Side-chain swaps in a minibinder against a DUF7674 protein

The surface covered by this binder was mostly helical, with some loop, and mixed aromatic side chains with charged and polar ones. It belonged to a DUF7674 domain-containing protein from Pseudomonadota. All structures and binding outcomes here were predicted by computer, and none came from an experiment.

The target sequence was: MPVLEMYEEFRVEFPELTAKSDIEHCKYWGEVDPEFAYSWFGSLANTLNKEMSRGIDVKTYKNQFEFFHSKYITGDSEVKNCIDVSFIENLFWQVVPEKALPYWQALPLPLKELYLDFYGHSPR

The starting 85-residue minibinder was: GVTLEELKQALKNLLRAIDSHLHARADGIPFTEEDFEEAMEALDDIADAIEELRESGEEDPEEIENAAEGRDQALFFVRLLKKRN

Structure prediction before any mutation:
């Protein structure tokens, strides 16, 4: 399914995290615009990175990881690519290892593999 | 001199270009050396504009720093595009 459908489904399913991510996205990109759905998933990853750094318990966000796990398994090539290059590649950026570890441990294996394929190692 | 509005528009234009390249990669179209150089030039121009606005003191400092964080995020995307080729 198209990236736009995943974008709209995420926003309906997870309104609280979506609101935080919209604020983050709007700081630099102006308004939230479905045309920039790829960059929005990067903004979402950065929002989670800030939540990790603040010490927010990973249980708060496990359902969001399961959402992306499901979409990665069932989605078309464009959905898979978006999850890979926008969400996963931005995840853990500028997060100290001790704060990243619980989220890394909770990350479903197929999504861990995307990160490992790109970076060659777990978050450091 | 450059205005905050012009800075924000330049950053938005770069975001649109980055999103285009992300889509193009999904279709097998590579991020070329020329594409990388163009993106880096835009990032450098944005960095110069940010510094000019910081020094002028005429615009809202919080807005300038938000743009600086946005530039850092755009740079991260450009580096990821380059690494994946």
């Amino acid at each position: 399914m198209p990236v736009l459908e995943m974008y709209e489904e995420f926003r309906v399913e997870f309104p609280e995290l979506t609101a935080k991510s919209d604020i983050e996205h709007c700081k630099y990109w102006g308004e939230v615009d479905p045309e920039f759905a790829y960059s929005w998933f990067g903004s979402l990853a950065n929002t989670l990175n800030k939540e990790m750094s603040r010490g927010i318990d990973v249980k708060t966000y496990k359902n969001q990881f399961e959402f992306f796990h499901s979409k990665y398994i069932t989605g078309d090539s464009e959905v898979k690519n978006c999850i890979d290059v926008s969400f996963i590649e931005n995840l853990f950026w500028q997060v100290v290892p001790e704060k990243a570890l619980p989220y890394w441990q909770a990350l479903p294996l197929p999504l861990k593999e995307l990160y490992l394929d790109f970076y060659g190692h777990s978050p450091r | 001199g450059v205005t905050l509005e012009e800075l924000k528009q330049a950053l938005k234009n770069l975001l649109r270009a980055i999103d285009s390249h992300l889509h193009a990669r999904a279709d097998g179209i590579p991020f070329t050396e020329e594409d990388f150089e163009e993106a880096m030039e835009a990032l450098d121009d944005i960095a110069d504009a940010i510094e000019e606005l910081r020094e002028s003191g005429e615009e809202d400092p919080e807005e300038i720093e938000n743009a600086a964080e946005g530039r850092d995020q755009a740079l991260f995307f450009v580096r990821l595009l380059k690494k994946r080729n």

The binder met the target with its first and third helices. Each variant was built from, and compared with, the best design so far, called the parent sequence. Swapped residues always belonged to the binder, and the residues they touched to the target.

The first variant combined Leu15Tyr and Asp19Gln in helix 1. Leu15 had rested against Trp29, Phe36 and Ser39, while Asp19 touched Phe36 and hydrogen-bonded to the Ser39 backbone. Predicted affinity decreased. The model could not place this variant reliably, so its contacts offered no explanation.

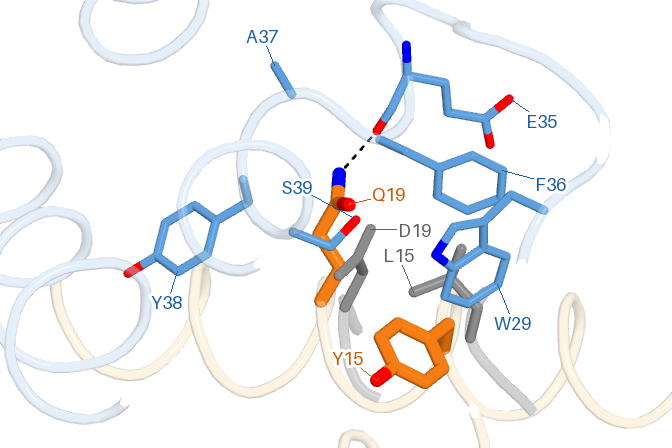
Leu15Tyr and Asp19Gln near Trp29, Phe36 and Ser39, with old side chains gray, new ones orange and target residues blue. Only one of the repeated predictions is pictured each time, with dashes for its possible hydrogen bonds; the description keeps to bonds found in a majority of the models.

Leu11Lys replaced a helix 1 leucine that lay against Trp29. The score hardly moved, and the parent sequence stayed. The lysine hydrogen-bonded to the Tyr28 backbone, perhaps making up for the lost nonpolar contact.

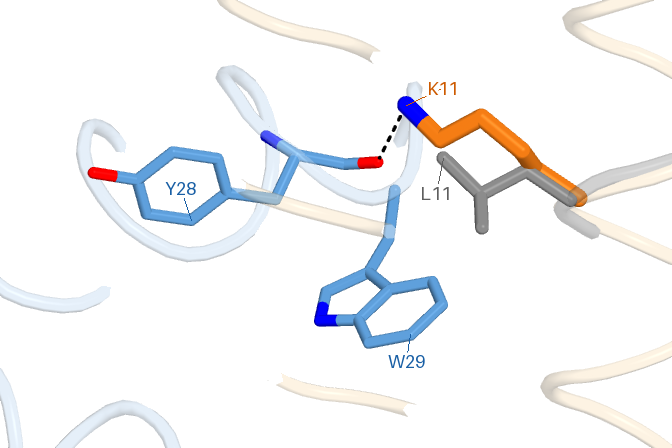
Leu11Lys beside target Tyr28 and Trp29.

Phe77Gln, in helix 3, removed a ring that sat against Ser86. The modelled interaction became much stronger, and this variant became the parent sequence. Gln77 only grazed Asn90, but the binder's Leu15 now reached Tyr28, its Leu22 made a backbone hydrogen bond with Asn81, and its Arg16 met Trp29 while losing a salt bridge to Glu35. Taking a bulky ring off a polar patch may have let the whole binder settle better.

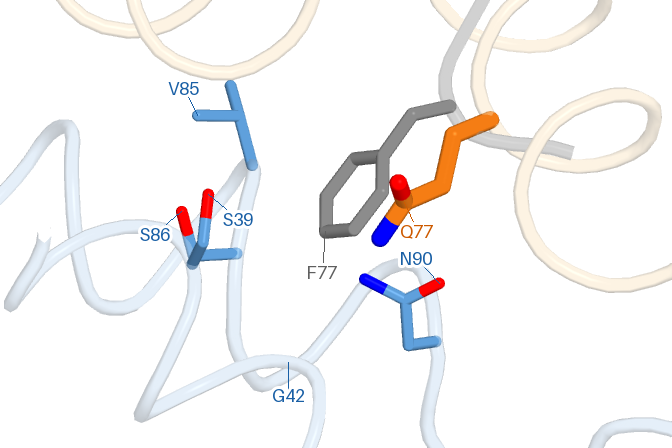
Phe77Gln near target Val85, Ser86 and Asn90.

Glu69Met and Arg84Phe removed two charges from helix 3. Glu69 had packed against and hydrogen-bonded to Tyr28 and formed a salt bridge with Lys50, though it lay near the like-charged Glu24. Arg84 had paired with Asp84 and Glu89 and touched Val85 and Phe118. The variant was far inferior by the score. Met69 still touched Tyr28, and Phe84 touched Glu89 and Phe118, but the salt bridges were gone, a likely cost that could not be divided between the swaps.

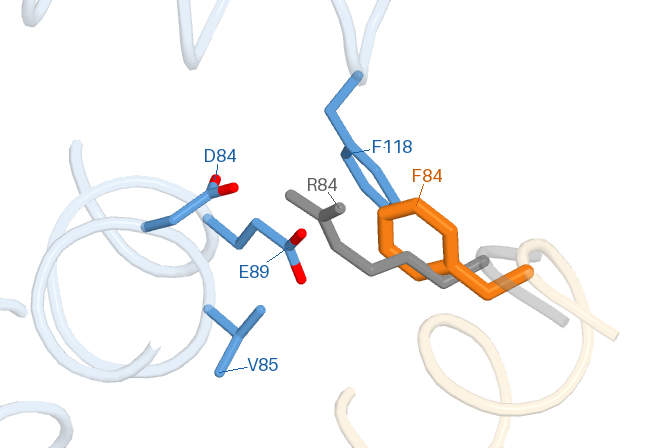
Arg84Phe among target Asp84, Val85, Glu89 and Phe118.

Next came Leu22Val with Phe76Val, one in each contacting helix. Leu22 had lain against Tyr38 and Val85, with its backbone bond to Asn81, and Phe76 against Asn90 and Trp93. Predicted affinity fell sharply. Val22 kept only Tyr38 and Val76 only Trp93, suggesting that valine was too short at one or both sites.

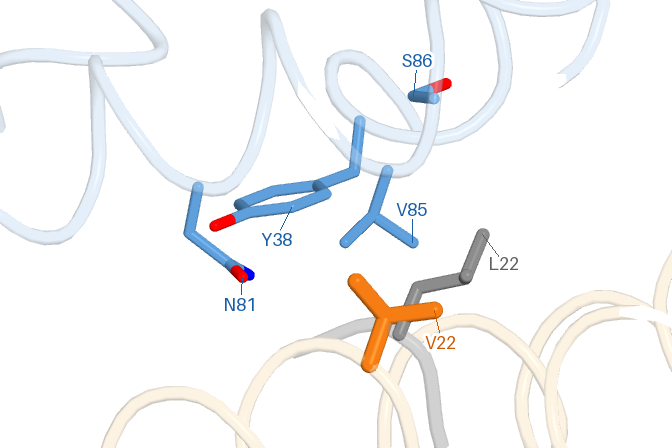
Leu22Val near target Tyr38, Asn81 and Val85.

Leu80Phe enlarged a helix 3 residue nestled among Glu89, Phe118 and Tyr119. By the model, this variant was much less likely to bind. The phenylalanine touched the same residues, so the contacts did not explain the drop, although a rigid ring may have fitted less well than a branched chain.

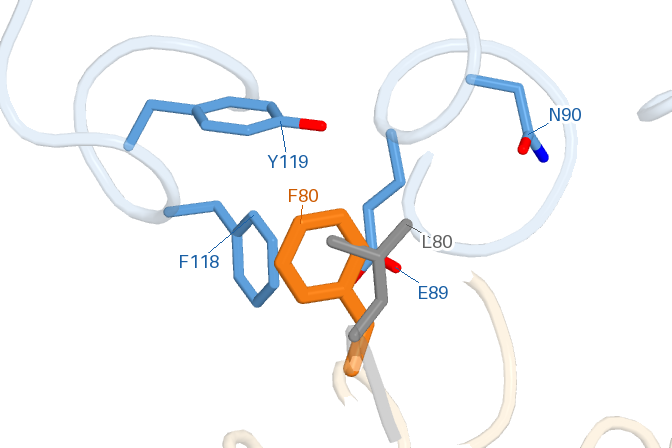
Leu80Phe beside target Glu89, Phe118 and Tyr119.

Gln77Ile and Arg84His changed the glutamine that skimmed Asn90 and the arginine that paired with Asp84 and Glu89. Together they were expected to hurt a great deal. Ile77 also just skimmed Asn90, while His84 kept the packing and hydrogen-bonded to Glu89 but formed neither salt bridge. Histidine, shorter and mostly uncharged, was probably a poor substitute, though the isoleucine may have contributed.

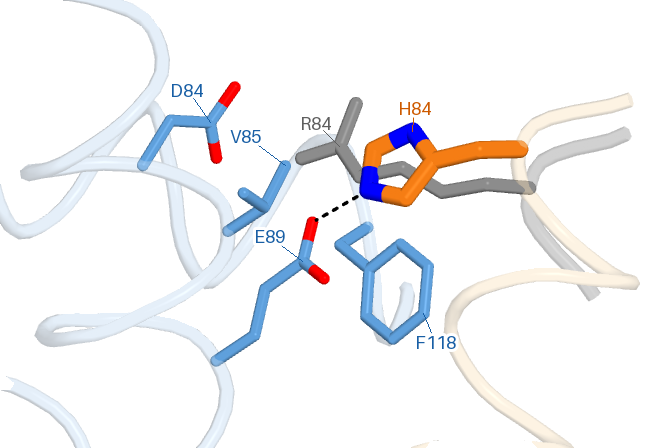
Arg84His among target Asp84, Val85, Glu89 and Phe118.

Leu15Phe was paired with Lys83Arg, near the end of helix 3. Leu15 had contacted Tyr28 and Trp29, and Lys83 had leaned on Phe118. Predicted affinity was about the same, and neither swap was kept. Phe15 held the same partners, and Arg83 hydrogen-bonded to the backbones of Phe118 and Tyr119. Losses elsewhere, including the bond from binder Asp19 to the Ser39 backbone, may have cancelled that gain.

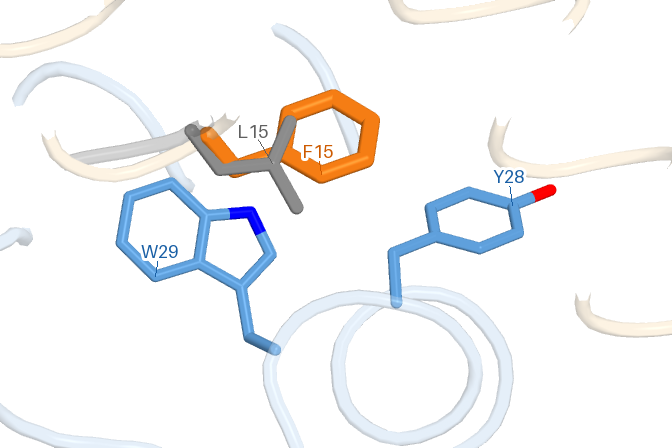
Leu15Phe beside target Tyr28 and Trp29.

Leu22Tyr put a ring where leucine had met Tyr38 and Val85. The modelled interaction weakened. Tyrosine kept both neighbors but lost the backbone bond to Asn81, and binder Ala26 also parted from that target residue. The larger side chain may have nudged helix 1 away.

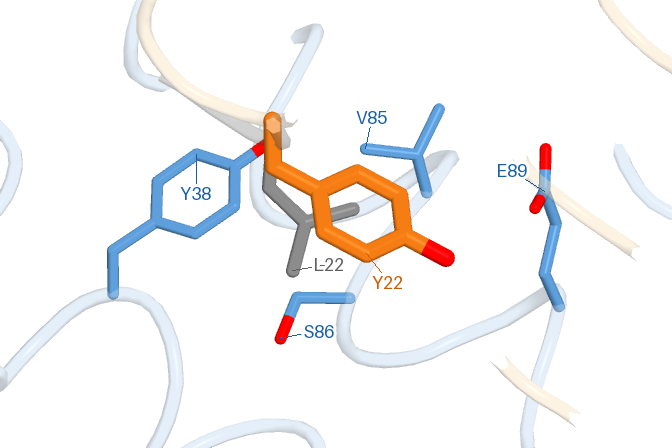
Leu22Tyr near target Tyr38 and Val85.

Glu69Ala trimmed the glutamate that bonded to Tyr28 and Lys50. Predicted affinity decreased steeply. Alanine still touched Tyr28 but made neither the hydrogen bond nor the salt bridge, which apparently mattered more than any relief from repulsion by the target's Glu24.

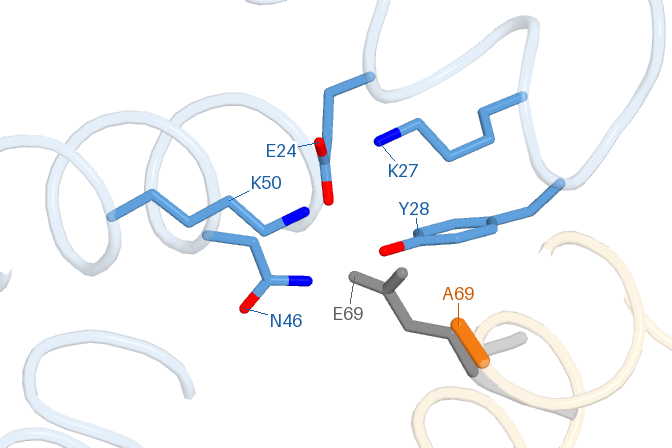
Glu69Ala with target Glu24, Tyr28 and Lys50.

Gly70Pro altered a helix 3 glycine that only brushed Tyr28. This variant scored far below the parent sequence. Proline pressed against Tyr28, but the binder lost contacts with the target's Lys27 and Asn81. There may have been little room for a side chain, and proline also tends to distort helices.

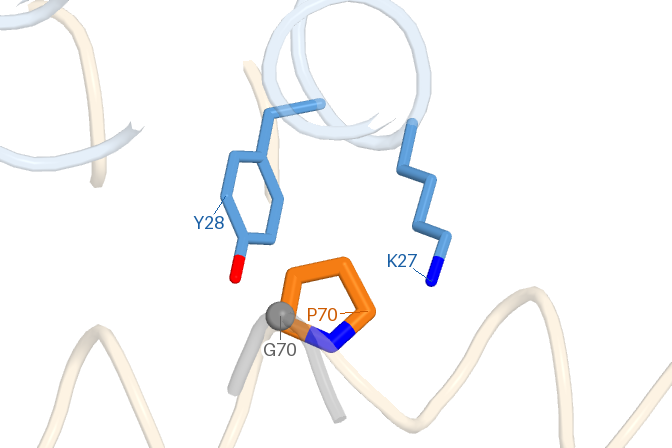
Gly70Pro beside target Lys27 and Tyr28.

Glu69Gln exchanged the acid facing Tyr28 and Lys50 for an amide of similar size. The swap was expected to hurt. Glutamine stayed against Tyr28 without the hydrogen bond or the salt bridge. The loss was milder than with alanine, suggesting that both length and charge counted.

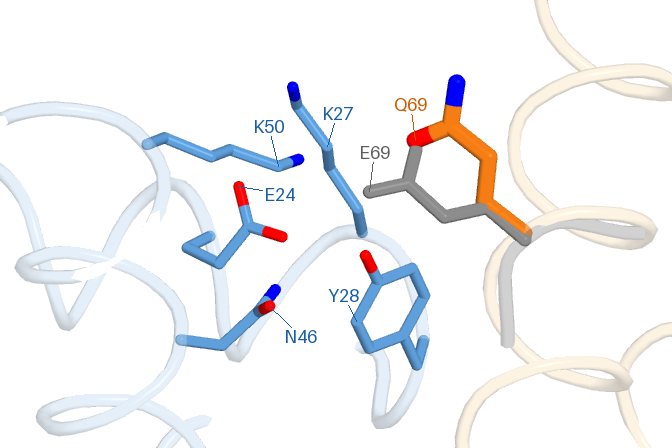
Glu69Gln with target Glu24, Tyr28 and Lys50.

Asp72Phe and Phe76Met came together in helix 3, where Asp72 had scarcely reached Trp93 and Phe76 had covered Asn90 and Trp93. Binding became far less likely, by the model. No dependable arrangement of the complex emerged, leaving the cause open.

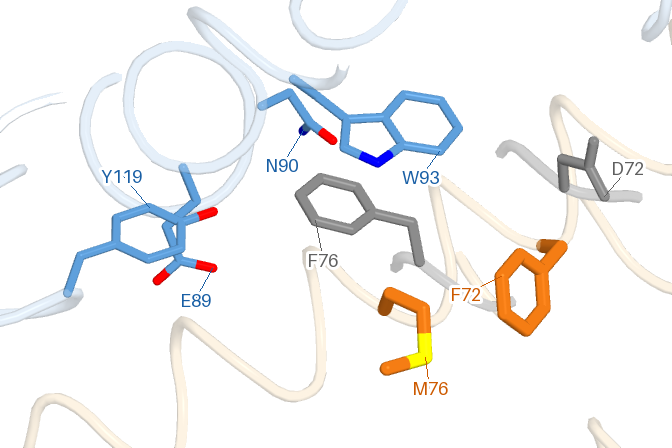
Asp72Phe and Phe76Met, overlaid on the parent's pose, near target Asn90 and Trp93.

His23Lys changed a helix 1 residue that rested on Tyr38. Predicted affinity increased, and the swap joined Phe77Gln in the parent sequence. Lysine kept the Tyr38 contact and added a hydrogen bond to the Glu35 backbone. Its long chain probably let it lie along the ring while its amine reached the target's loop.

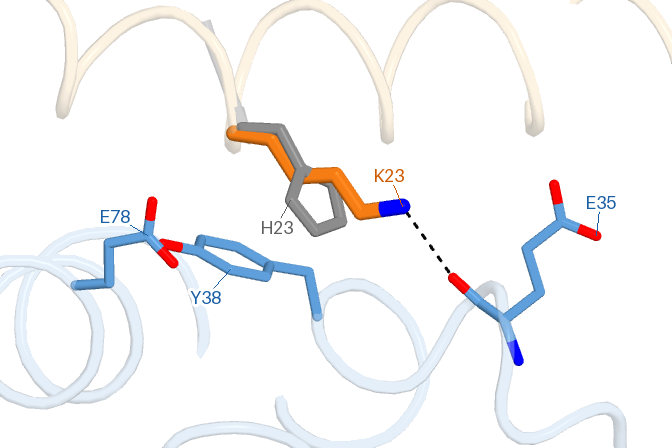
His23Lys near target Glu35, Tyr38 and Glu78.

Gly70Leu returned to the glycine at the edge of Tyr28. The modelled interaction became much weaker. Leucine packed against that ring, but binder residues Leu15, Arg16 and Asp19 lost packing with Tyr28, Trp29 and Ser39, respectively. Since leucine suits helices, crowding seemed the likeliest explanation for both swaps at this position.

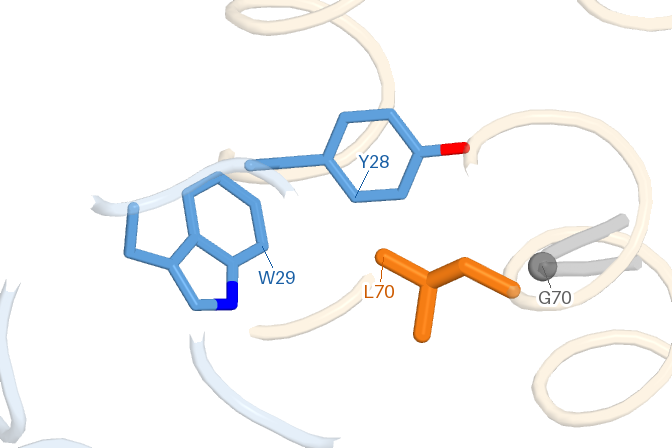
Gly70Leu beside target Tyr28 and Trp29.

Asp19Leu replaced an aspartate that touched Phe36 and hydrogen-bonded to both the backbone and side chain of Ser39. By the score, the result was far inferior. Leucine touched more of the target, spanning Trp29, Phe36, Tyr38 and Ser39, but the extra packing apparently could not repay the lost hydrogen bonds.

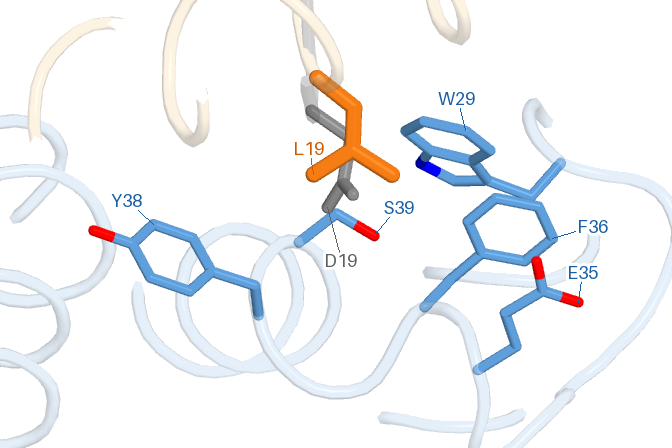
Asp19Leu among target Trp29, Phe36, Tyr38 and Ser39.

Arg16Gln and Arg25Leu removed two positive charges from helix 1. Arg16 had lain across Trp29 and Phe36, while Arg25 had only glancing contact with Asn81 and Val85. The pair was expected to help, and both entered the parent sequence. Gln16 kept its aromatic partners, and Leu25 settled against Val85. That nonpolar match was a plausible benefit, but neither swap was tested alone.

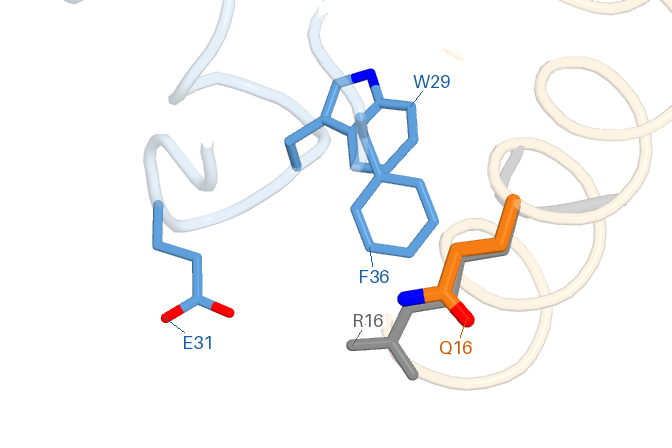
Arg16Gln near target Trp29, Glu31 and Phe36.

Gln16Trp put a large ring in place of the glutamine contacting Trp29 and Phe36. Predicted affinity dropped a long way. Tryptophan touched only Phe36, perhaps because it was too bulky to fit where the slender arginine and glutamine had.

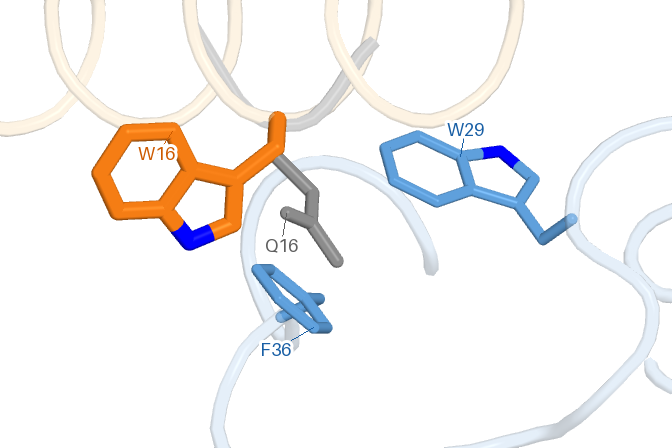
Gln16Trp beside target Trp29 and Phe36.

Asp72Tyr and Phe76Met changed the aspartate at the fringe of Trp93 and the ring lying on Asn90 and Trp93. The modelled interaction got weaker. Both new side chains met Trp93, but position 76 lost Asn90, and contacts along helix 1 shifted. Losing the phenylalanine may have been responsible, though it was never replaced on its own.

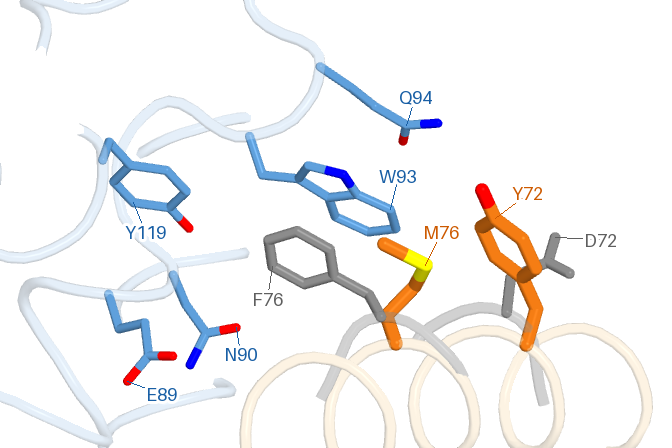
Asp72Tyr and Phe76Met near target Asn90 and Trp93.

The best design overall carried Arg16Gln, His23Lys, Arg25Leu and Phe77Gln. It was far superior to the start by the score, and its interface was predicted with confidence.

Its sequence was: GVTLEELKQALKNLLQAIDSHLKALADGIPFTEEDFEEAMEALDDIADAIEELRESGEEDPEEIENAAEGRDQALFQVRLLKKRN

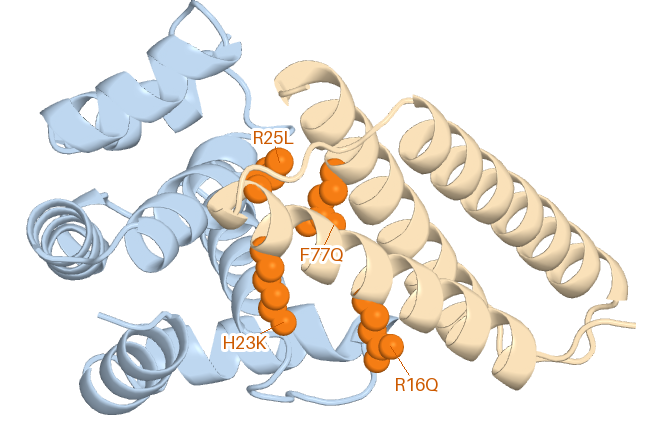
The whole final complex, with the target pale blue, the binder pale orange and side chains that differ from the start as orange spheres.

Along the binder's helix 1, the predictions favored moderate-sized or flexible side chains against the target's Tyr28, Trp29, Phe36 and Tyr38. These were leucine at 15 and 22, glutamine at 16, and a lysine at 23 that could reach the Glu35 backbone. Position 19 did best as an aspartate hydrogen-bonded to Ser39. Leucine at 25, against Val85, was favored together with the glutamine at 16.

Along helix 3, they favored glutamate at 69 for the target's Lys50 and arginine at 84 for its Asp84 and Glu89. Between these lay glycine at 70, leucine at 80 against Phe118 and Tyr119, and, on the evidence of paired swaps, phenylalanine at 76 against Trp93. The largest predicted gain came from glutamine in place of phenylalanine at 77. The changes to avoid, by the model, were added bulk at 70, aromatic rings at 16, 22, 77 or 80, and giving up the polar bonds at 19, 69 or 84 for nonpolar contact.